The target is a bacterial DinB family protein: MAGANSKDELHTYASRAARALVLLHEEHLRRCLTVWQQAKAAGVTLPEAGGPDYASLDALLHHILRSARLYMVRICQHLDLPDPEIAPPPDPERIESEAEPYLAHLLERWRLPLAPVTDEQMEPAEELYQAGMPYWIDAMLEHAVMHPIRHEFQLRELMARQTPNG

The starting binder is an antibody Fv, numbered sequentially along each chain: VH: QVQLQESGPGLVKPSETLSLTCTVSGFSISEVGWSWIRQPPGKGLEWIGYINPGGRTKFHSPLKSRVTISVDTSKNQFSLKLSSVTAADTAVYYCAKLSSPDDDDYDFFDYFDYWGQGTLVTVSS VL: DIQMTQSPSSLSASVGDRVTITCRASENPFDDLAWYQQKQGKAPKLLLYAADILKDGVPSRFSGSGSGTDYTLTISSLQPEDFATYFCQHDRKHTFTFGQGTKLEIK

Here is the predicted structure of the unmutated complex.
Amino acid sequence: MAGANSKDELHTYASRAARALVLLHEEHLRRCLTVWQQAKAAGVTLPEAGGPDYASLDALLHHILRSARLYMVRICQHLDLPDPEIAPPPDPERIESEAEPYLAHLLERWRLPLAPVTDEQMEPAEELYQAGMPYWIDAMLEHAVMHPIRHEFQLRELMARQTPNG
Amino acid sequence: QVQLQESGPGLVKPSETLSLTCTVSGFSISEVGWSWIRQPPGKGLEWIGYINPGGRTKFHSPLKSRVTISVDTSKNQFSLKLSSVTAADTAVYYCAKLSSPDDDDYDFFDYFDYWGQGTLVTVSS
Amino acid sequence: DIQMTQSPSSLSASVGDRVTITCRASENPFDDLAWYQQKQGKAPKLLLYAADILKDGVPSRFSGSGSGTDYTLTISSLQPEDFATYFCQHDRKHTFTFGQGTKLEIK
């Protein structure tokens, strides 16, 4: 379940907002994996127009876990923090069997980098510009939380349409 | 269909100012950032500078003192001025669109998803 | 600024070959690395971004990998249209850097 640094690391957070978003991310990513497992068991098919990430449910989970990793990698880059040392997710052909231990690793590593980050650092004086839009660290964290929520909803909708009592 | 097209003089005299315009169609210039990139004949790509619709700019350090990039949202265009040119500024000049973030998107990484065809500018007496 | 060093500078290969091209960063780019293909006389075309995400419409024989400072572009079975120059690219806060390029020629 949670690693040795779970609750102890969370007590040391300098920012209540960062702490809350990290916990929400953990909750929703765990829920998204559960819903994905249900979709896999139900034999859900994905829309063909979704590109390589939608080639299979295994590819979709790879995308979801990879995105969760990249959000923290990118946040650390913008804050000039050390590499969070989150391993790449398993390849799609192994991902069903390896997803739970990978998620445990990812969530453990997610709790570490932002503990010393202050509220001021979450909203830096200099705007972060990405593709011409200002982003702040708290906006990046909010997007990280929303991403598994969006895929959970997507999977629940597909299951409801493709199974009679879903 | 996003399209970018460079325009401007193909020949510039040494010590004068190189001036190019990029016309964008199929996408609003006010939505993302834009860049100029150049490529001397037979050589690699050199990023010149970046601008967003709000006017924030970043420039390649060695060129910074000679470069101006601006946006005209009413014409859906952005432009490059490079002053005090020499033969070393002879290159194909590209304009390029920076990637867009969107709601499905974990794309906080910046890359150039659309490029103009390029225009050769020769600096010669 | 991060410097991006590609290797090899050029290589010759035959149709059907597996080809790898490397890009080494002077500092960890945190997977913020894109790959472009440029055919002679044409503008560059985006192949991959975020180190390993394939752009829509790019053939699946192209793939990216790497972490830390070392990144690779792989073409699993070279096709005639793949002979081109390949560039890696990184940015930090909208300051962009390209590798010097790798020219892939027909053997």

All the structures and effects described here are predicted by a model, and none has been checked by experiment.

The first trial makes the change L:H94N (H: and L: mark the binder's heavy and light chains, and residues without a prefix are the target's). The histidine, in CDR-L3, rests against Y129 in a target loop and hydrogen-bonds to its backbone. The change is predicted to strengthen binding, and the variant becomes the working design. Asparagine keeps the backbone bond while giving up the packing, which suggests that a smaller polar group is enough here. Elsewhere, L:D31 gains a salt bridge to R66, and CDR-L1 loses contacts with Q77 and D83, so the benefit may not be purely local.

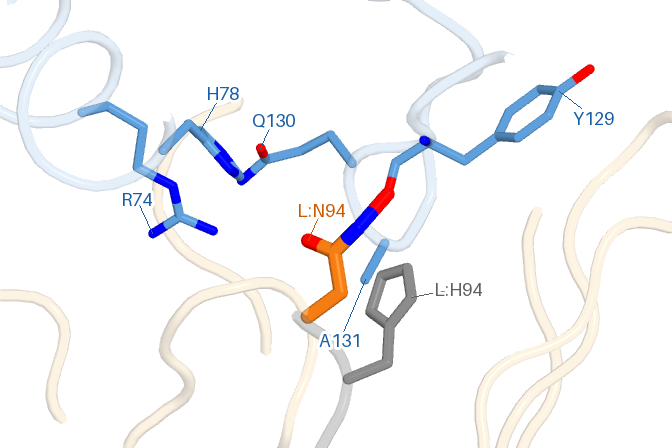
L:H94N beside Y129, Q130 and A131, with the old side chain in gray, the new one in orange and the target's residues in blue. The close-ups each come from a single predicted structure, whose polar contacts are dashed; the text counts only contacts that most of the models share.

Trial 2 combines H:P53T + H:D103P, in CDR-H2 and CDR-H3. Neither old residue has a lasting contact with the target in the working design. The modelled interaction gets weaker, and the pair is set aside. The threonine only grazes G132 and M133, the proline's backbone bonds to R150, and the bridge from L:D31 to R66 disappears. That loss, or the constraint proline places on a loop, may be responsible, but the effects of the two changes cannot be separated.

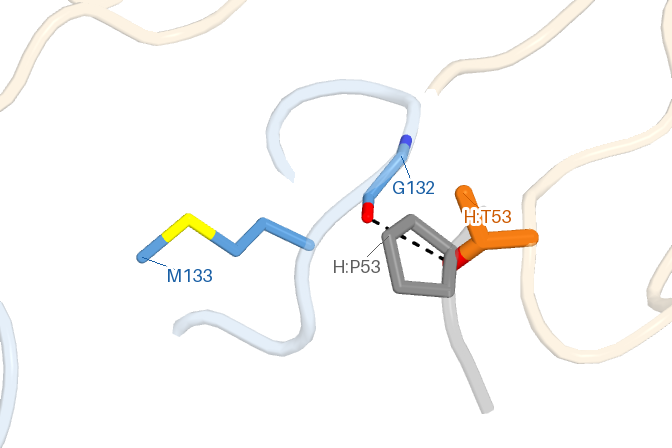
H:P53T with target residues G132 and M133.

In trial 3, H:R56G + L:F30L replaces a CDR-H2 arginine that pairs with E127 and lies against Y129, along with a CDR-L1 phenylalanine that touches V73 and D83. Predicted affinity decreases sharply, so the working design stands. Glycine hardly reaches Y129, while leucine meets V73 and Q77. Removing a salt bridge and an aromatic surface together probably costs more than new contacts from H:D104 to H63 and R150 can repay.

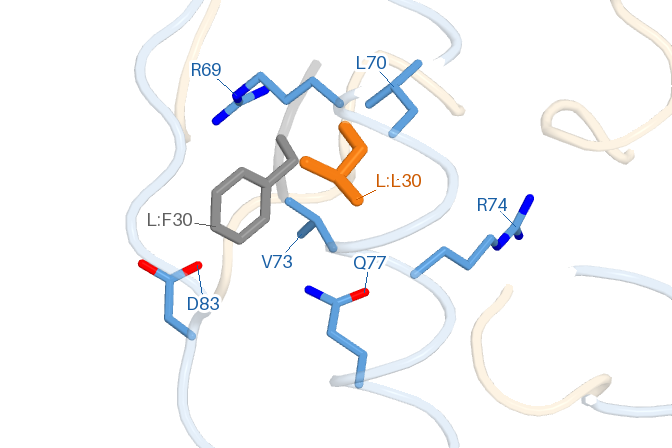
L:F30L near V73, Q77 and D83 of the target.

Trial 4, H:F109Y, adds a hydroxyl to a CDR-H3 ring that sits on L70 in a target helix. By the model, this variant is less likely to bind, and it is dropped. The tyrosine makes only glancing contact with R66, L70, R74 and Q130. A hydroxyl is costly to bury without a good partner, which may explain why the ring no longer settles on the leucine.

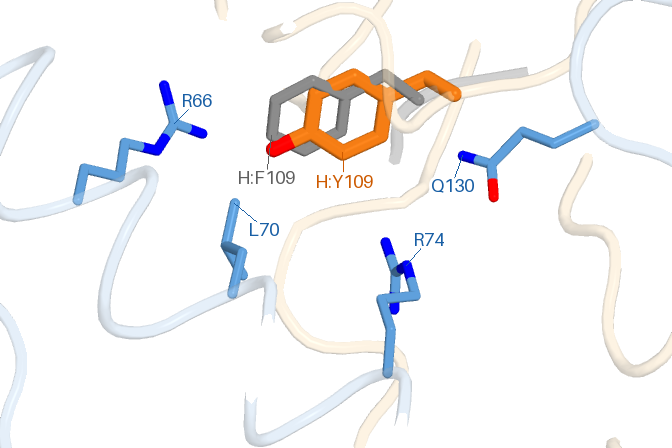
H:F109Y among R66, L70, R74 and Q130.

Trial 5 brings together H:P53T + L:F30Y. The proline has no regular partner on the target, and the phenylalanine lies against V73 and D83. Predicted affinity increases, and both changes enter the working design. H:T53 forms a main-chain hydrogen bond with the backbone of G132. L:Y30 spreads over R69, L70 and V73 and hydrogen-bonds to D83, while farther off H:D104 gains a salt bridge to R150. Tyrosine plausibly suits a nonpolar helix surface with a carboxylate at its edge, although this trial alone cannot divide the credit.

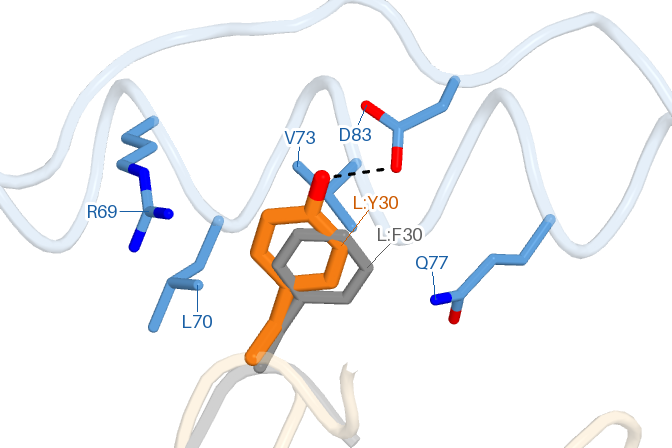
L:F30Y with R69, L70, V73 and D83.

Trial 6 tests H:R56K + H:Y106W. In the working design, the arginine now bonds to the backbone of A125 and touches L128, and the CDR-H3 tyrosine bonds to D53 and leans on H63. The modelled interaction is about as strong as before, and neither change is kept. Lysine lies against Y129, and tryptophan occupies a different patch, made of Y71, Q130, Y135 and M140. The new packing appears roughly to balance the lost hydrogen bonds.

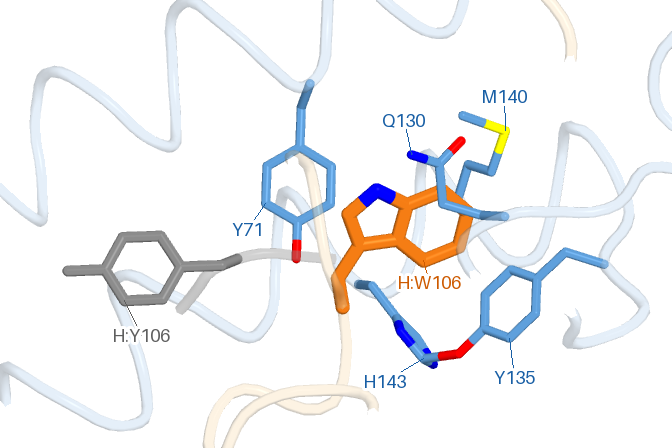
H:Y106W near Y71, Q130, Y135 and M140, with the old binder superimposed on the new pose.

Trial 7 alters two neighbours, H:Y106W + H:D107P. The tyrosine contacts D53 and H63, and the aspartate sits against Y71, hydrogen-bonding to it and to H143. By the score the variant is level with the working design, which is retained. Tryptophan touches Y135, and proline finds no consistent partner. The contacts do not readily explain why shedding these polar bonds costs so little.

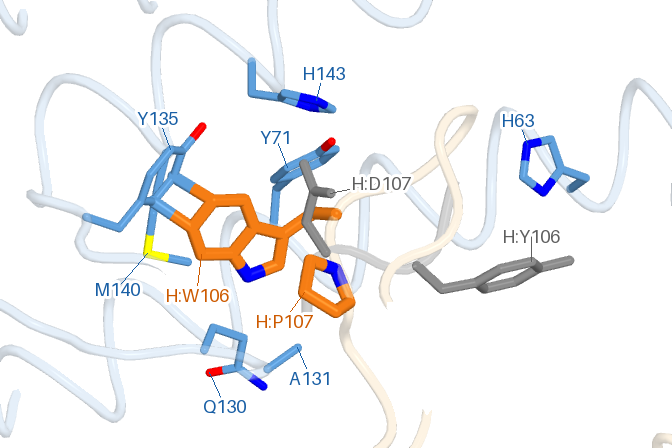
H:Y106W + H:D107P with H63, Y71, Y135 and H143.

Trial 8, L:Y30F, removes the hydroxyl from the ring that covers R69, L70 and V73 and bonds to D83. This is predicted to weaken binding, so tyrosine stays. Phenylalanine still touches R69 and V73 but loses both L70 and the bond to D83. Since H:T53 is present on both sides of the comparison, the trial isolates the value of the hydroxyl, which probably anchors the ring as well as supplying a hydrogen bond. Unlike the hydroxyl tried at H:109, this one has a clear partner.

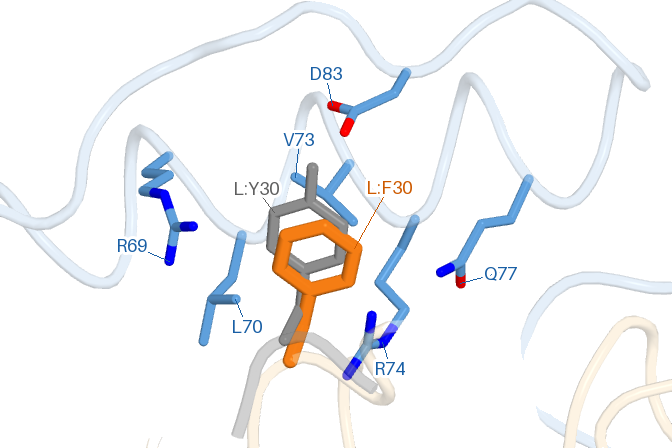
L:Y30F alongside R69, L70, V73 and D83.

Trial 9 introduces H:F108D + L:D31L. The CDR-H3 phenylalanine nestles among S67, L70, Y71 and R74, with its backbone bonded to R74, and the CDR-L1 aspartate forms a salt bridge with R66. The variant is far less likely to bind, by the model, and is discarded. It cannot be placed reliably on the target, so there are no new contacts to interpret. One plausible cause is the cost of putting a carboxylate into a site that held a nonpolar ring, though the loss of the aspartate facing R66 could also contribute.

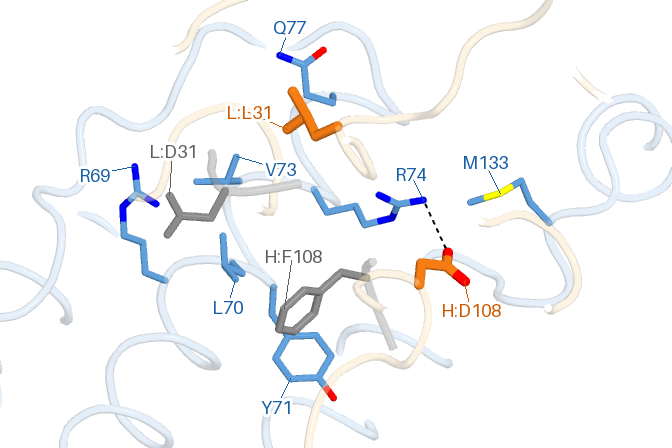
H:F108D + L:D31L with target residues R69, L70, Y71 and R74.

In trial 10, H:Y50F + L:Y30M replaces two tyrosines: one in CDR-H2 that touches A131, and the one that spans R69, L70 and V73 and bonds to D83. The modelled interaction gets much weaker, and both tyrosines remain in the working design. H:F50 meets Y129, while methionine touches V73, Q77 and D83 without a hydrogen bond. The bridge from H:D104 to R150 is also lost. Trial 8 makes the missing bond to D83 a likely part of the cost, but the share due to H:Y50F is unknown.

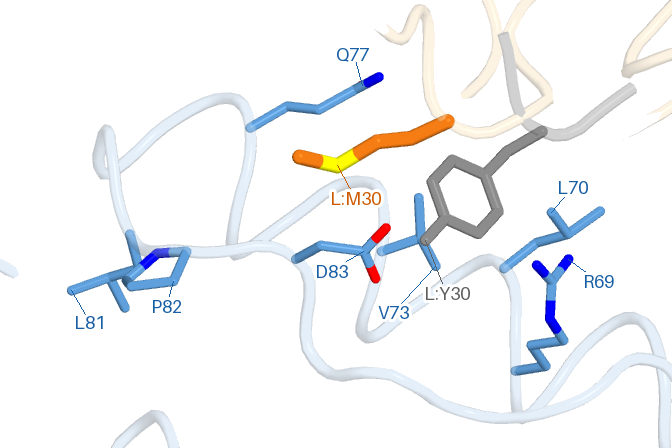
L:Y30M beside V73, Q77 and D83.

Trial 11 enlarges two side chains with H:F109W + L:N94Y. The phenylalanine rests on L70, and the asparagine bonds to the backbone of Y129 while now also touching Y129 and Q130. Predicted affinity is essentially unchanged, and the pair is not adopted. Tryptophan keeps hold of L70 and extends to R66. Tyrosine lies against Y129 without the backbone bond, and CDR-H2 loses contacts with G132. Both sites seem to have room for a larger ring, with added surface perhaps offsetting the losses.

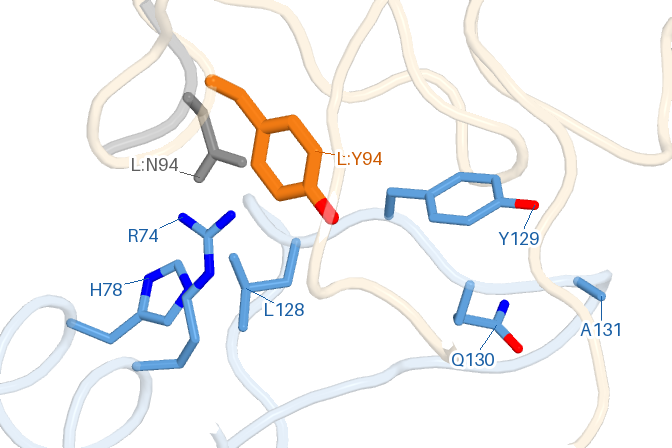
L:N94Y near L128, Y129 and Q130.

Trial 12 applies H:F109H + L:N94G to the same positions, whose partners are L70 for the phenylalanine and Y129 and Q130 for the asparagine. The result is inferior by the score and is not carried forward. Histidine merely brushes R66 and R74, and glycine holds no stable contact. The salt bridges to R74 from H:D110 and L:D91 vanish too. Although glycine may share the blame, the pattern at H:109 is consistent: variants that lose the packing against L70 fall back, and the one that preserves it holds level.

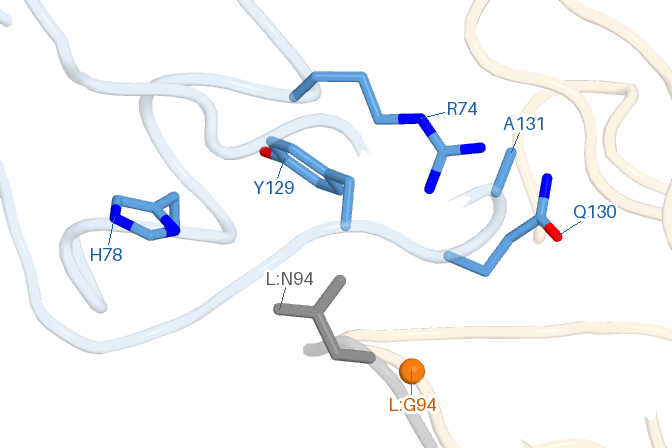
L:N94G with R74, Y129 and Q130.

Trial 13 is H:G33T + H:F108N. The CDR-H1 glycine shares a backbone hydrogen bond with G132, and the phenylalanine fills the site lined by S67, L70, Y71 and R74. By the model, binding is about as likely as before, and the working design is left alone. Threonine bonds to the backbone of A131 and touches G132, while asparagine lies against Y135 with its backbone bonded to Q130. These and other new contacts along the target loop may make up for those lost on the helix. A ring at H:108 is thus dispensable in the model, at least alongside H:G33T.

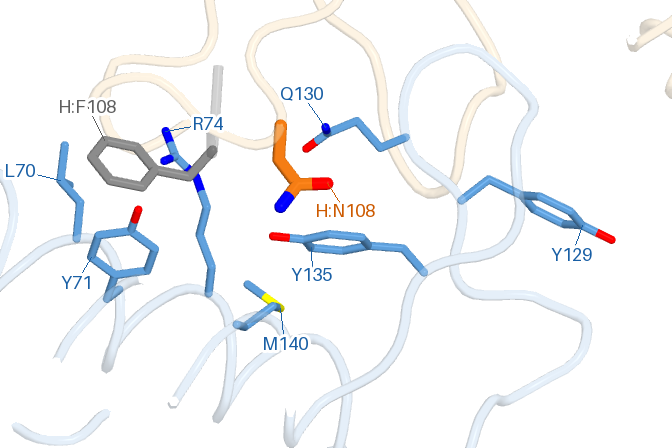
H:F108N among Y71, R74, Q130 and Y135.

Trial 14 makes L:D31L alone, replacing the aspartate that lies against R66 and pairs with its charge. Predicted binding stays about the same, and the aspartate is retained. Leucine touches V73, and the binder shifts on the target, with H:F108 leaving S67 and reaching Y135 and M140. New nonpolar contact seems to compensate for the salt bridge. Because this change is tolerated alone, the large decline in trial 9 probably comes from H:F108D or from the combination. The tolerance of asparagine in trial 13 further hints that the charge matters more than the missing ring.

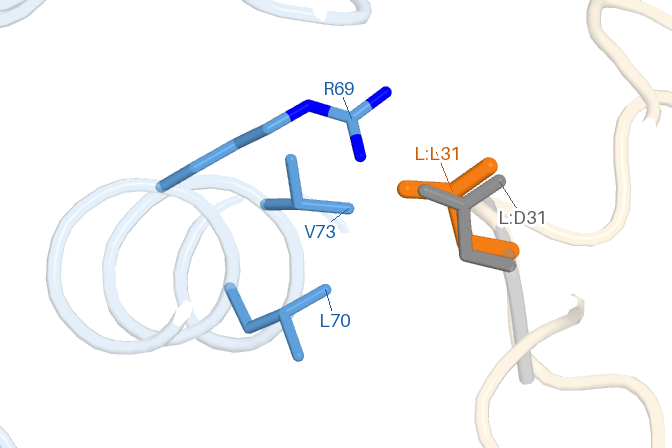
L:D31L near R69, L70 and V73, with the old binder superimposed on the new pose.

The best design overall comes from trial 5 and carries H:P53T + L:F30Y + L:H94N. It is far superior to the starting binder by the score, and its interface is predicted with moderate confidence.

Its sequence is: VH: QVQLQESGPGLVKPSETLSLTCTVSGFSISEVGWSWIRQPPGKGLEWIGYINTGGRTKFHSPLKSRVTISVDTSKNQFSLKLSSVTAADTAVYYCAKLSSPDDDDYDFFDYFDYWGQGTLVTVSS VL: DIQMTQSPSSLSASVGDRVTITCRASENPYDDLAWYQQKQGKAPKLLLYAADILKDGVPSRFSGSGSGTDYTLTISSLQPEDFATYFCQHDRKNTFTFGQGTKLEIK

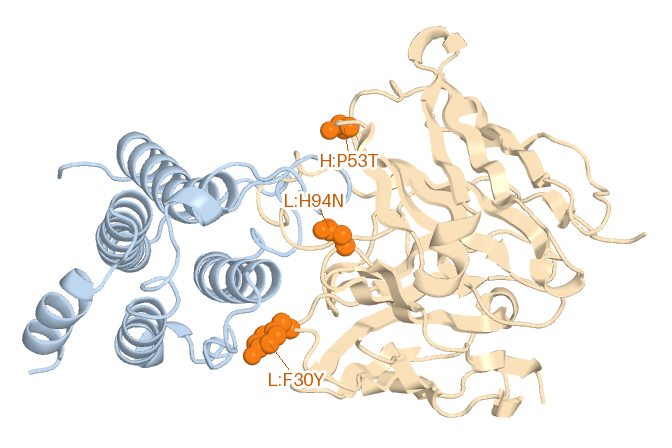
The whole final complex, with the target in pale blue, the binder in pale orange and the side chains that differ from the start as orange spheres.

Against this target, the predictions favor a binder that holds both the helix surface from R66 to Q77 and the loop from Y129 to M133. The clearest preference is tyrosine at L:30, with its ring over R69, L70 and V73 and its hydroxyl reaching D83. H:109 appears to need a largely nonpolar ring that stays on L70, and phenylalanine at H:108 fills the adjoining site, though it is not the only option. Acidic residues meet the surrounding arginines: H:D110, L:D32 and L:D91 at R74, L:D52 and the replaceable L:D31 at R66, and H:D104 and H:D105 at R150. Most of these acids are never varied, so their importance is inferred from the modelled structure. Along the loop, the predictions favor hydrogen bonds to the target's backbone, with asparagine preferred to histidine at L:94. H:T53 adds such a bond, although its own benefit is not isolated.

The predictions argue against removing the hydroxyl at L:30, using tyrosine or probably histidine at H:109, and placing a negative charge at H:108. Glycine at H:56 or L:94, proline at H:103 and phenylalanine at H:50 also call for caution, though each appears only as part of an unfavorable pair. Larger rings at H:106, H:109 and L:94 bring no predicted gain in the combinations tried, so a polar group placed within reach of a partner looks more useful here than added bulk.